A binder for this site on the Fe-S cluster assembly protein HesB had to cover exposed hydrophobic side chains on a set of β-strands while accommodating the aspartates, arginine and histidine around them. Burying the nonpolar surface risked stranding those polar groups without water or a partner.

Target sequence: MMQQLKSKIFLRDEAKAWLNRHNGGSEVIRVVPSYAPVGHQCYELYTAYDQTGENLGRVLFDSDGYWIYDGDDLNVIEQEQVAKFIINYVEVL

Starting 86-residue minibinder: SARRIFRFFLSFFSGYLEENPELYEQAEAEFRSFEKAEAKGRGDLAWFNLDLMQIGRQNGISDEELREFRRAQRADEERAARRARQ

Co-folded model of the target and the binder:
Amino acid sequence: MMQQLKSKIFLRDEAKAWLNRHNGGSEVIRVVPSYAPVGHQCYELYTAYDQTGENLGRVLFDSDGYWIYDGDDLNVIEQEQVAKFIINYVEVL
Amino acid sequence: SARRIFRFFLSFFSGYLEENPELYEQAEAEFRSFEKAEAKGRGDLAWFNLDLMQIGRQNGISDEELREFRRAQRADEERAARRARQ
């Protein structure tokens, strides 16, 4: 239900996601919560294959749970994988 | 720029605008608000884009059409960037 998504913070801390890339490979990426206006959410994306990682862009969520990808490194299929990971994330206590 | 994004939005959704004047009013208000923030050094074009898309959705534009808009916008931005390098 969209109203439930509006009130939920998806990730409180950095998480790692498996991303199937268009070239046929897969990689682990870091999904890092970042500053956003009240009621919105922002997650910066980094590669996880070196100490610093390269920025892959960011996913921005509005108060209704709608999202866009801001960046140049992910295609639509990859963006959807990341957004789905974020939306469905279950914190381990 | 925000003005380019706003003009592209109006052009892409011109059919909706003819039937829904509130869409134009809300989108223009958001653009004017963003111009003020930009003048203060606080403009973030990605958030402006998301806010315009939210306004479109609230006025009946489907998620599929908004995704098509985003794809077309990205292509337009790439074309403009290529011309700026020439």

At the outset, the binder's third helix lay across the strands, with Trp47, Leu50 and Met53 against a patch that included target Leu60 and Ile68. Its fourth helix reached target Tyr69, Gly71 and Asp72. All structures and binding changes here were computed, not measured, and reflect how a predictive model rated each variant's interface. Every edit was to the binder, and each variant was compared with the reference, the best design up to that point.

The first variant carried Asp63Pro, in the fourth helix, where the aspartate only grazed target Tyr66. It was predicted to bind much more tightly and became the reference. Proline packed against the tyrosine, so the gain probably came from offering the aromatic ring a nonpolar surface, and perhaps from removing a negative charge near an acidic loop.

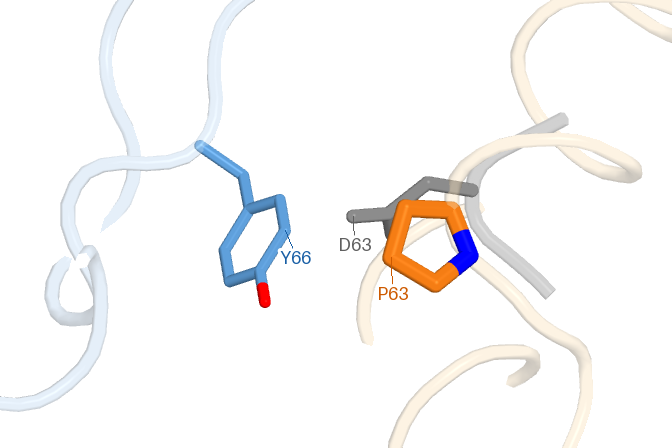
Asp63Pro beside target Tyr66, with the old side chain in gray, the new one in orange and target residues in blue. These views use one predicted model apiece and draw its polar contacts as dashes; the description keeps to bonds found in a majority of the models.

Ala46Lys + Pro63Phe enlarged both that proline and a third-helix alanine resting on target Asp70. Predicted binding was much weaker. The model could not place the binder with confidence; either larger side chain may have crowded the interface.

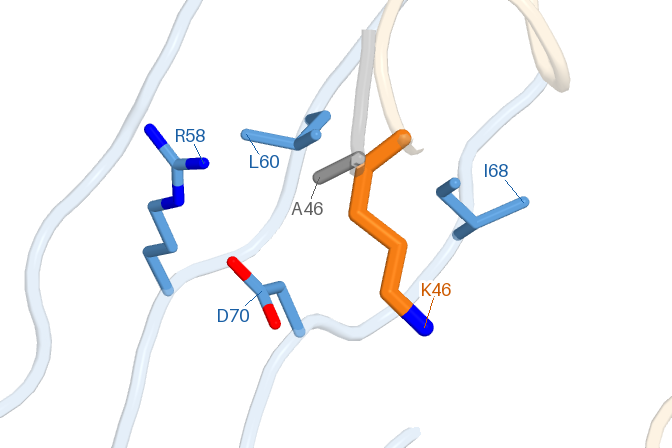
Ala46Lys with target Arg58, Leu60, Ile68 and Asp70.

Gln54Arg replaced a third-helix glutamine that packed on target Asp62 and hydrogen-bonded to Ser63 and Asp64. This variant was predicted to bind more weakly. Despite its complementary charge, arginine only brushed Asp62, and binder Met53 and Pro63 lost their packing on target Ile68 and Tyr66, suggesting a less snug fit overall.

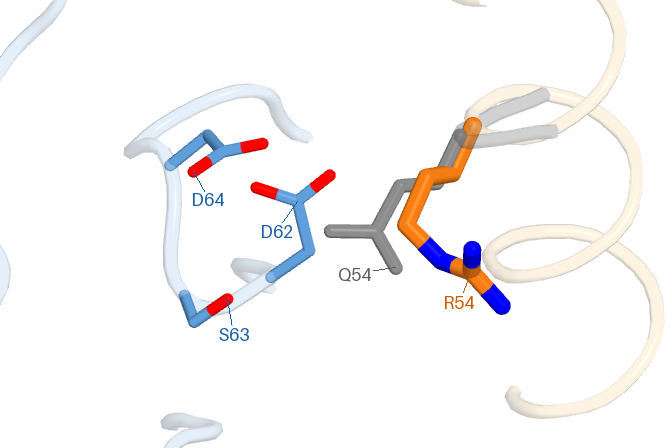
Gln54Arg with target Asp62, Ser63 and Asp64.

Leu50Ile altered the central residue, which touched target Leu60, Phe61, Asp62, Trp67 and Ile68. The model predicted far weaker binding. Isoleucine kept every contact except Trp67. The two side chains are isomers, so shape was the likely issue: isoleucine branches closer to the backbone and may have filled the space less well.

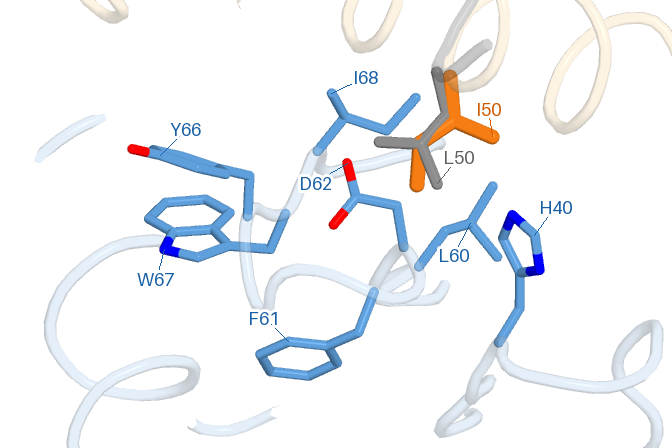
Leu50Ile among target Leu60, Phe61, Asp62, Trp67 and Ile68.

Gln54Glu exchanged the amide facing target Asp62, Ser63 and Asp64 for a carboxylate. The variant was predicted to bind much more weakly, and no reliable pose emerged. Glutamate could not donate the amide's hydrogen bonds and was plausibly repelled by the two aspartates.

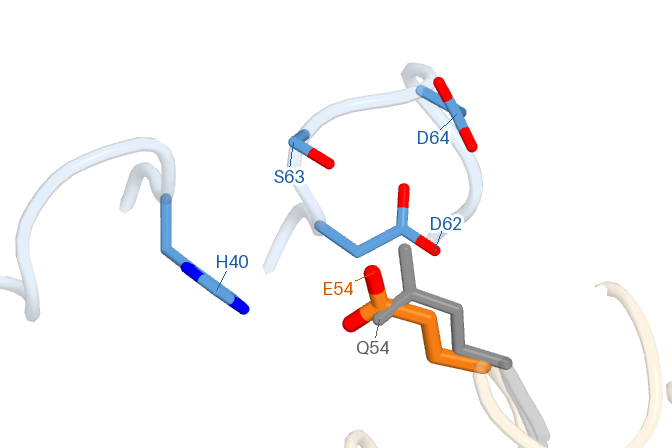
Gln54Glu with target His40, Asp62, Ser63 and Asp64.

Ala46Pro + Met53Arg changed two third-helix residues, which packed on target Asp70 and Ile68 respectively. Much weaker binding was predicted, with the binder's placement uncertain. Proline could have distorted the helix, or arginine could have pushed charge onto a hydrophobic surface.

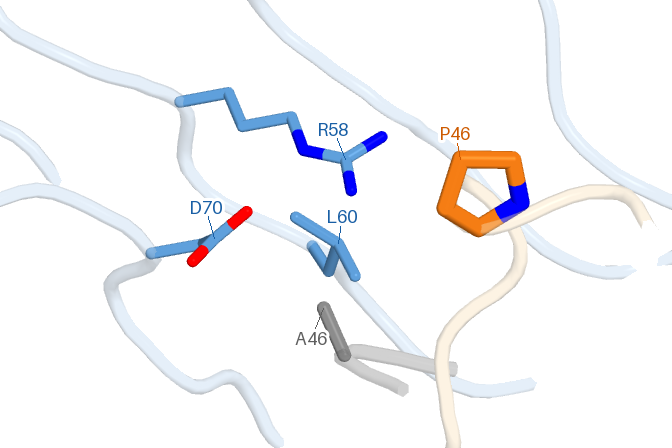
Ala46Pro, overlaid on the earlier design's pose, with target Arg58, Leu60 and Asp70.

Arg74Ala removed a fourth-helix side chain that hydrogen-bonded to the backbone of target Gly71 and formed a salt bridge with Asp72. Predicted binding weakened. Alanine made no lasting contact, while binder Met53 lost target Ile68 and binder Arg70 lost its bond to the Tyr69 backbone. The arginine apparently steadied more than its own corner of the interface.

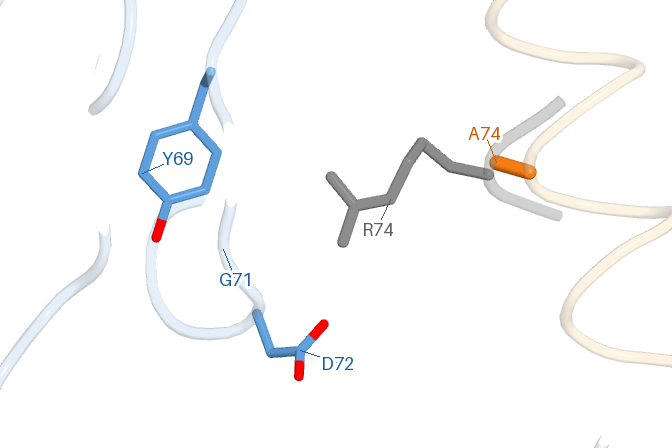
Arg74Ala with target Tyr69, Gly71 and Asp72.

Trp47Phe + Gln54Arg + Arg70Tyr spanned both helices. The tryptophan had packed on target Ala36, Pro37, His40, Cys42 and Leu60, the glutamine had engaged the Asp62–Asp64 loop, and the arginine had bonded to the Tyr69 backbone. The combination was predicted to bind more tightly and became the reference.

Phe47 kept all of the tryptophan's partners, and Arg54 now hydrogen-bonded to target Ser63 and paired with Asp64. Tyr70 preserved the backbone bond while adding packing on target Ile68 and Tyr69, and binder Arg67 gained contacts with target Trp67. No single edit could be credited, although the earlier result for Gln54Arg alone suggested that its effect depended on, or was outweighed by, the others.

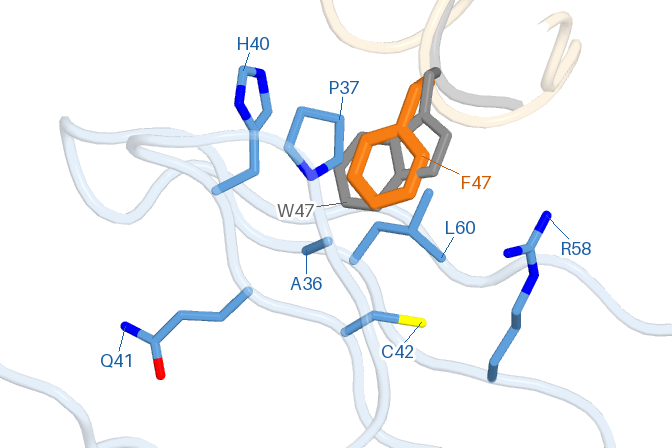
Trp47Phe among target Ala36, Pro37, His40, Cys42 and Leu60.

Lys36Arg was a conservative swap in the second helix, at a residue with no steady hold on the target. It was predicted to bind far more weakly, and the model settled on no trustworthy pose. The contacts did not explain this.

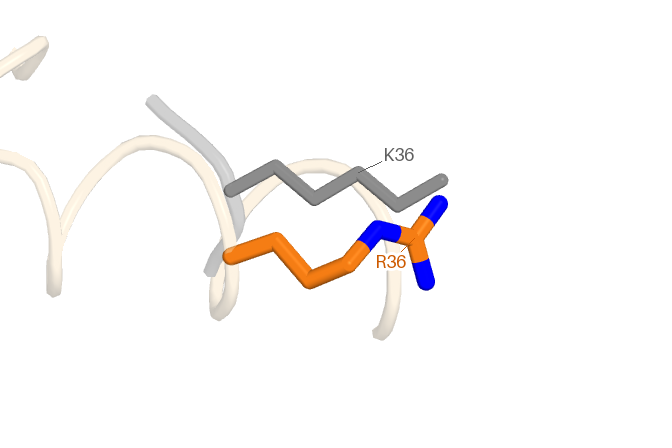
Lys36Arg, overlaid on the earlier design's pose, with no target residue near enough to draw.

Asp44Asn + Phe47Leu + Asp51Trp changed a loop aspartate paired with target Arg58, the ring lying against Pro37 and its neighbors, and a third-helix aspartate hydrogen-bonded to His40. Predicted binding fell steeply, leaving the docking uncertain. Lost charge, lost aromatic surface and added bulk were all possible causes.

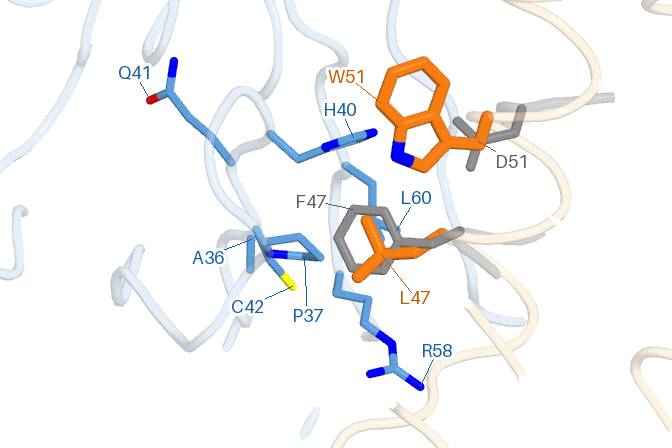
Phe47Leu and Asp51Trp with target Pro37, His40, Cys42 and Leu60.

Arg54Tyr replaced the arginine bonded to target Ser63 and Asp64. The variant was predicted to bind about as tightly as the reference, which stayed in place. Tyrosine only skimmed the loop, and binder Arg74 lost its bond to target Gly71. The salt bridge at position 54 therefore seemed dispensable.

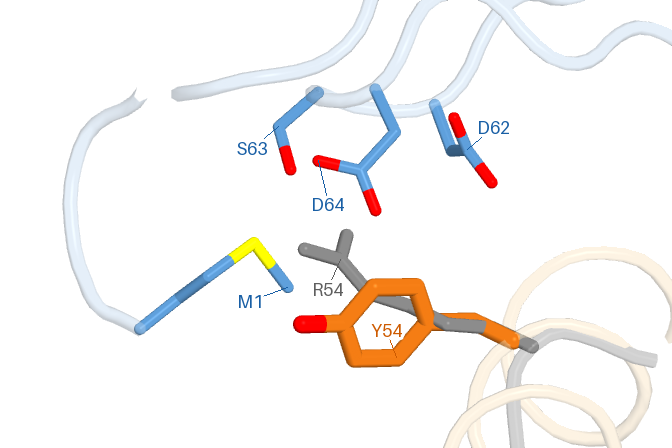
Arg54Tyr with target Met1, Asp62, Ser63 and Asp64.

Arg54Lys kept a positive charge at the position facing target Ser63 and Asp64. Binding was predicted to be much weaker, with no dependable pose. Since neutral tyrosine had been tolerated, charge could not account for the pattern, and the cause remained unclear.

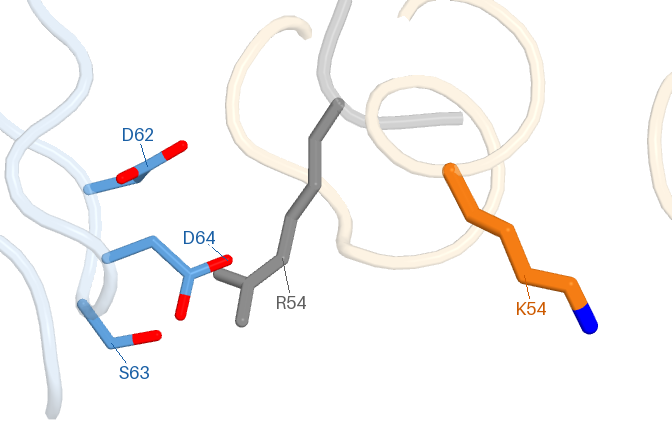
Arg54Lys, overlaid on the earlier design's pose, with target Asp62, Ser63 and Asp64.

Ala46Gly + Leu66Ala trimmed the alanine on target Asp70 and a fourth-helix leucine with no persistent target contact. The pair was predicted to bind more tightly and was carried forward as the reference. Gly46 lightly touched target Arg58, Leu60 and Ile68, Ala66 grazed target Tyr66, and binder Arg67 gained a backbone hydrogen bond to that tyrosine. Less bulk may have let the helices settle closer, though neither edit was tested alone.

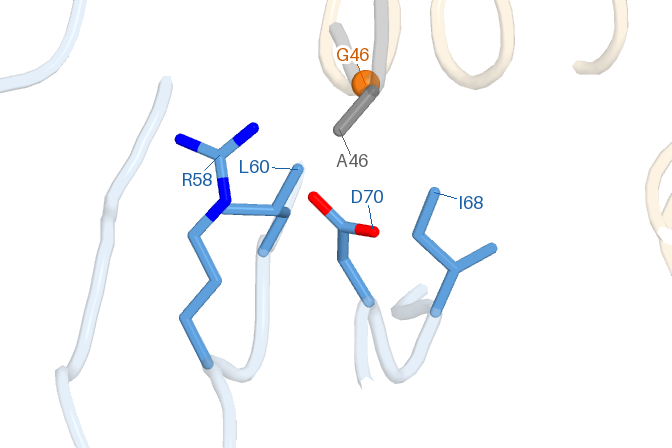
Ala46Gly with target Arg58, Leu60, Ile68 and Asp70.

Tyr70Phe removed just the hydroxyl from a residue that packed on target Ile68 and hydrogen-bonded to the Tyr69 backbone. The prediction was for much weaker binding. The ring stayed on Ile68, but the bond disappeared. Binder Phe47 picked up target Cys42, while Met53 and Pro63 lost contacts with target Tyr66 and Arg57 lost Asp64. The hydroxyl probably helped hold the binder in register.

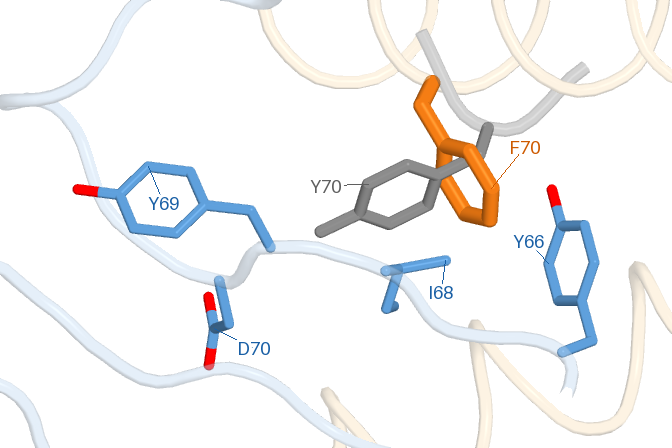
Tyr70Phe with target Tyr66, Ile68, Tyr69 and Asp70.

Arg54Lys + Pro63Asp + Arg67Ala changed an arginine now barely reaching target Asp62 and Asp64, along with two residues whose backbones bonded to target Tyr66. Arg67 also packed on that ring and bonded to the Trp67 backbone. The variant was predicted to bind much more weakly.

Lys54 paired with both aspartates and packed on Tyr66, but binder Asp63 and Ala67 made no steady contact. Binder Arg57 traded both salt bridges for a hydrogen bond to Tyr66, and Tyr70 left target Ile68. The new ion pairs apparently could not offset these losses.

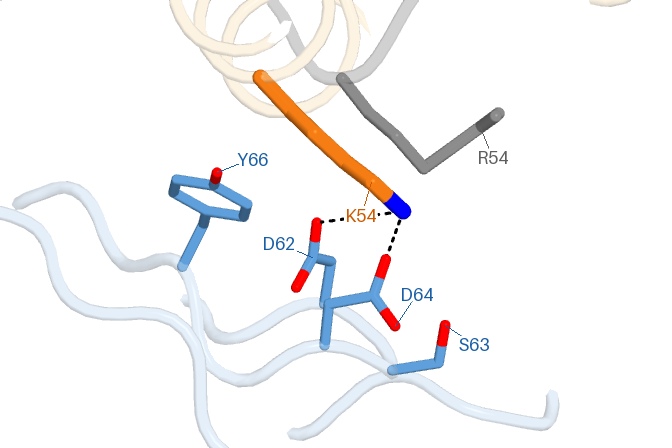
Arg54Lys with target Asp62, Ser63, Asp64 and Tyr66.

Leu50Arg + Ala66Val + Arg67Met altered the central leucine, the alanine grazing target Tyr66, and the arginine engaging Tyr66 and Trp67. Predicted binding dropped sharply, and the complex could not be modelled confidently. Burying a charge among target Leu60, Phe61 and Ile68 was a plausible culprit, though it was not isolated.

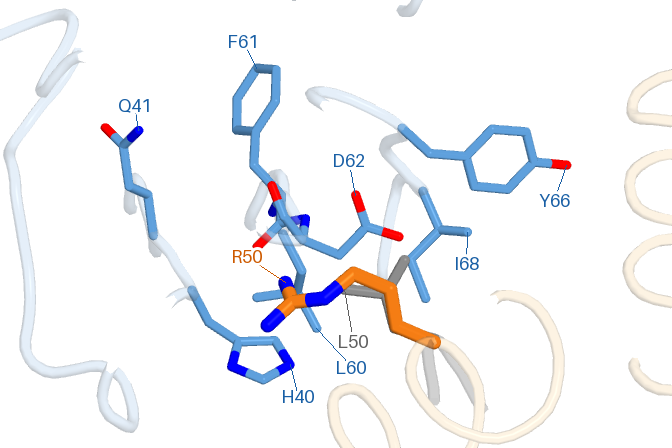
Leu50Arg, overlaid on the earlier design's pose, with target Leu60, Phe61, Asp62, Tyr66 and Ile68.

Asn49Arg + Pro63Lys + Tyr70Asn replaced a third-helix asparagine brushing target Ile68, the proline bonded to Tyr66, and the tyrosine contacting Ile68 and Tyr69. This set was predicted to bind far more weakly. Arg49 barely reached target Asp70. Lys63 and Asn70 packed on target Tyr66 and Ile68 but lacked their predecessors' hydrogen bonds, and binder Arg67 lost its bond to Tyr66. Packing alone seemed insufficient along this edge.

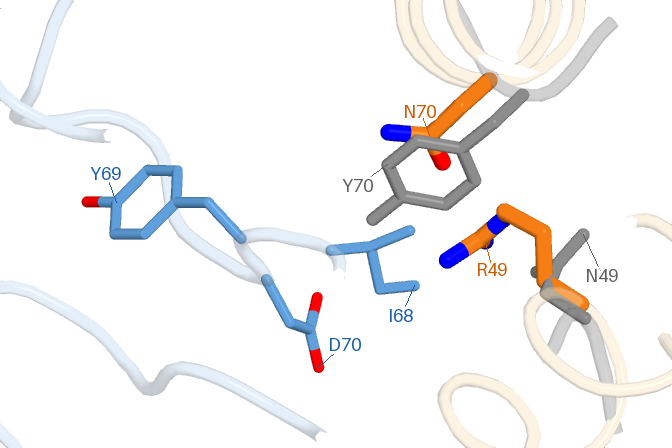
Tyr70Asn and Asn49Arg with target Ile68, Tyr69 and Asp70.

Asp44Met + Phe47Ile + Arg71Val changed the partner of target Arg58, the ring on Ala36, Pro37, His40 and Leu60, and a fourth-helix arginine just touching Val76. The model predicted much weaker binding and gave no convincing pose. As with Asp44Asn + Phe47Leu + Asp51Trp, the salt bridge and the ring went together, so their contributions could not be separated.

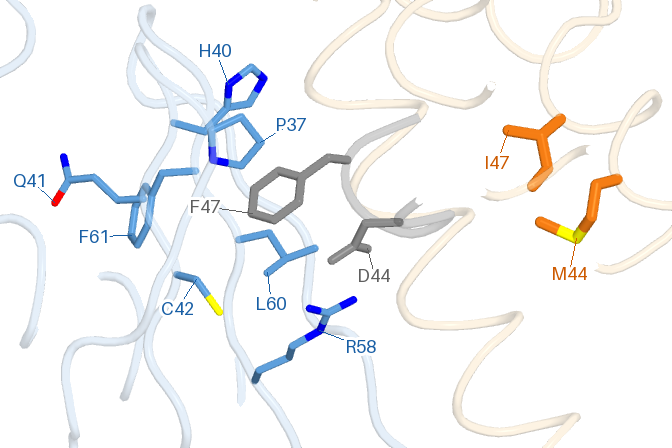
Phe47Ile and Asp44Met, overlaid on the earlier design's pose, with target Pro37, His40, Arg58 and Leu60.

Leu50Gln + Asp51Gly + Arg71Met replaced the central leucine, the aspartate bonded to target His40, and the arginine near Val76. Predicted binding was again much weaker. Gln50 hydrogen-bonded to the target Leu60 backbone but no longer packed on Phe61, Tyr66 or Trp67. Gly51 lost His40, and Met71 still only grazed Val76. Binder Arg54 regained its loop contacts, but the hydrogen bonds to target Tyr66 disappeared. A polar center probably suited this patch poorly, although glycine may also have loosened the helix.

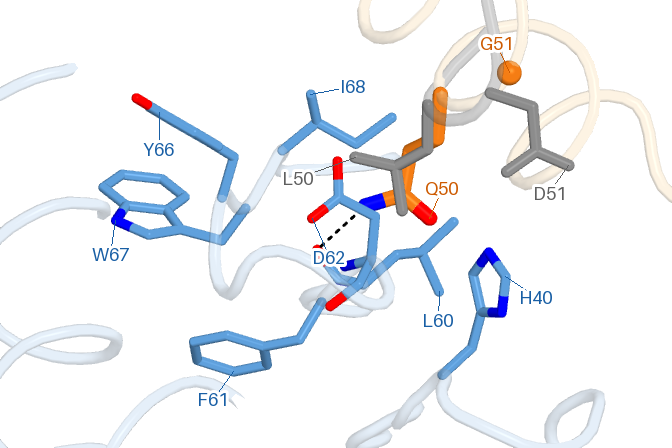
Leu50Gln and Asp51Gly with target His40, Leu60, Phe61, Tyr66, Trp67 and Ile68.

The best design overall carried Ala46Gly + Trp47Phe + Gln54Arg + Asp63Pro + Leu66Ala + Arg70Tyr. It was predicted to bind much more tightly than the starting design, with a confidently modelled interface.

Final sequence: SARRIFRFFLSFFSGYLEENPELYEQAEAEFRSFEKAEAKGRGDLGFFNLDLMRIGRQNGISPEEAREFYRAQRADEERAARRARQ

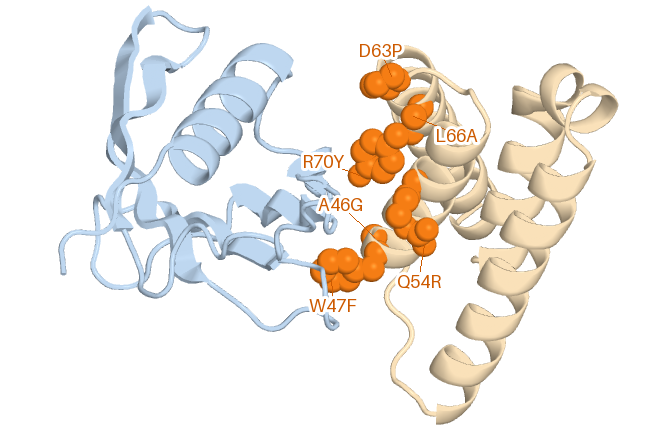
The final complex, with the target in pale blue, the binder in pale orange and side chains that differ from the start as orange spheres.

The predictions favored a closely fitted hydrophobic center on the binder: leucine at 50 over target Leu60, Phe61 and Ile68, an aromatic ring at 47 against Pro37 and His40, and methionine at 53 on Tyr66 and Ile68. Along the fourth helix they favored proline at 63 beside target Tyr66, tyrosine at 70 to combine packing with a bond to the Tyr69 backbone, and arginine at 74 for Gly71 and Asp72.

The best design also paired binder Asp44 with target Arg58, Asp51 with His40, Arg57 with Asp62 and Asp64, and Arg67 with Tyr66 and Trp67, and it kept positions 46 and 66 small. None of these features was tested alone, nor were the ring at 47 and the methionine at 53.

The clearest changes to avoid, by these predictions, were isoleucine at 50, glutamate or lysine at 54, arginine at 36, and removal of the Tyr70 hydroxyl or the Arg74 side chain. Polar residues at 50 and aliphatic ones at 47 were also disfavored, though only in combination with other edits. Shape and well-placed hydrogen bonds appeared to matter more than simply adding positive charge opposite the target's aspartates.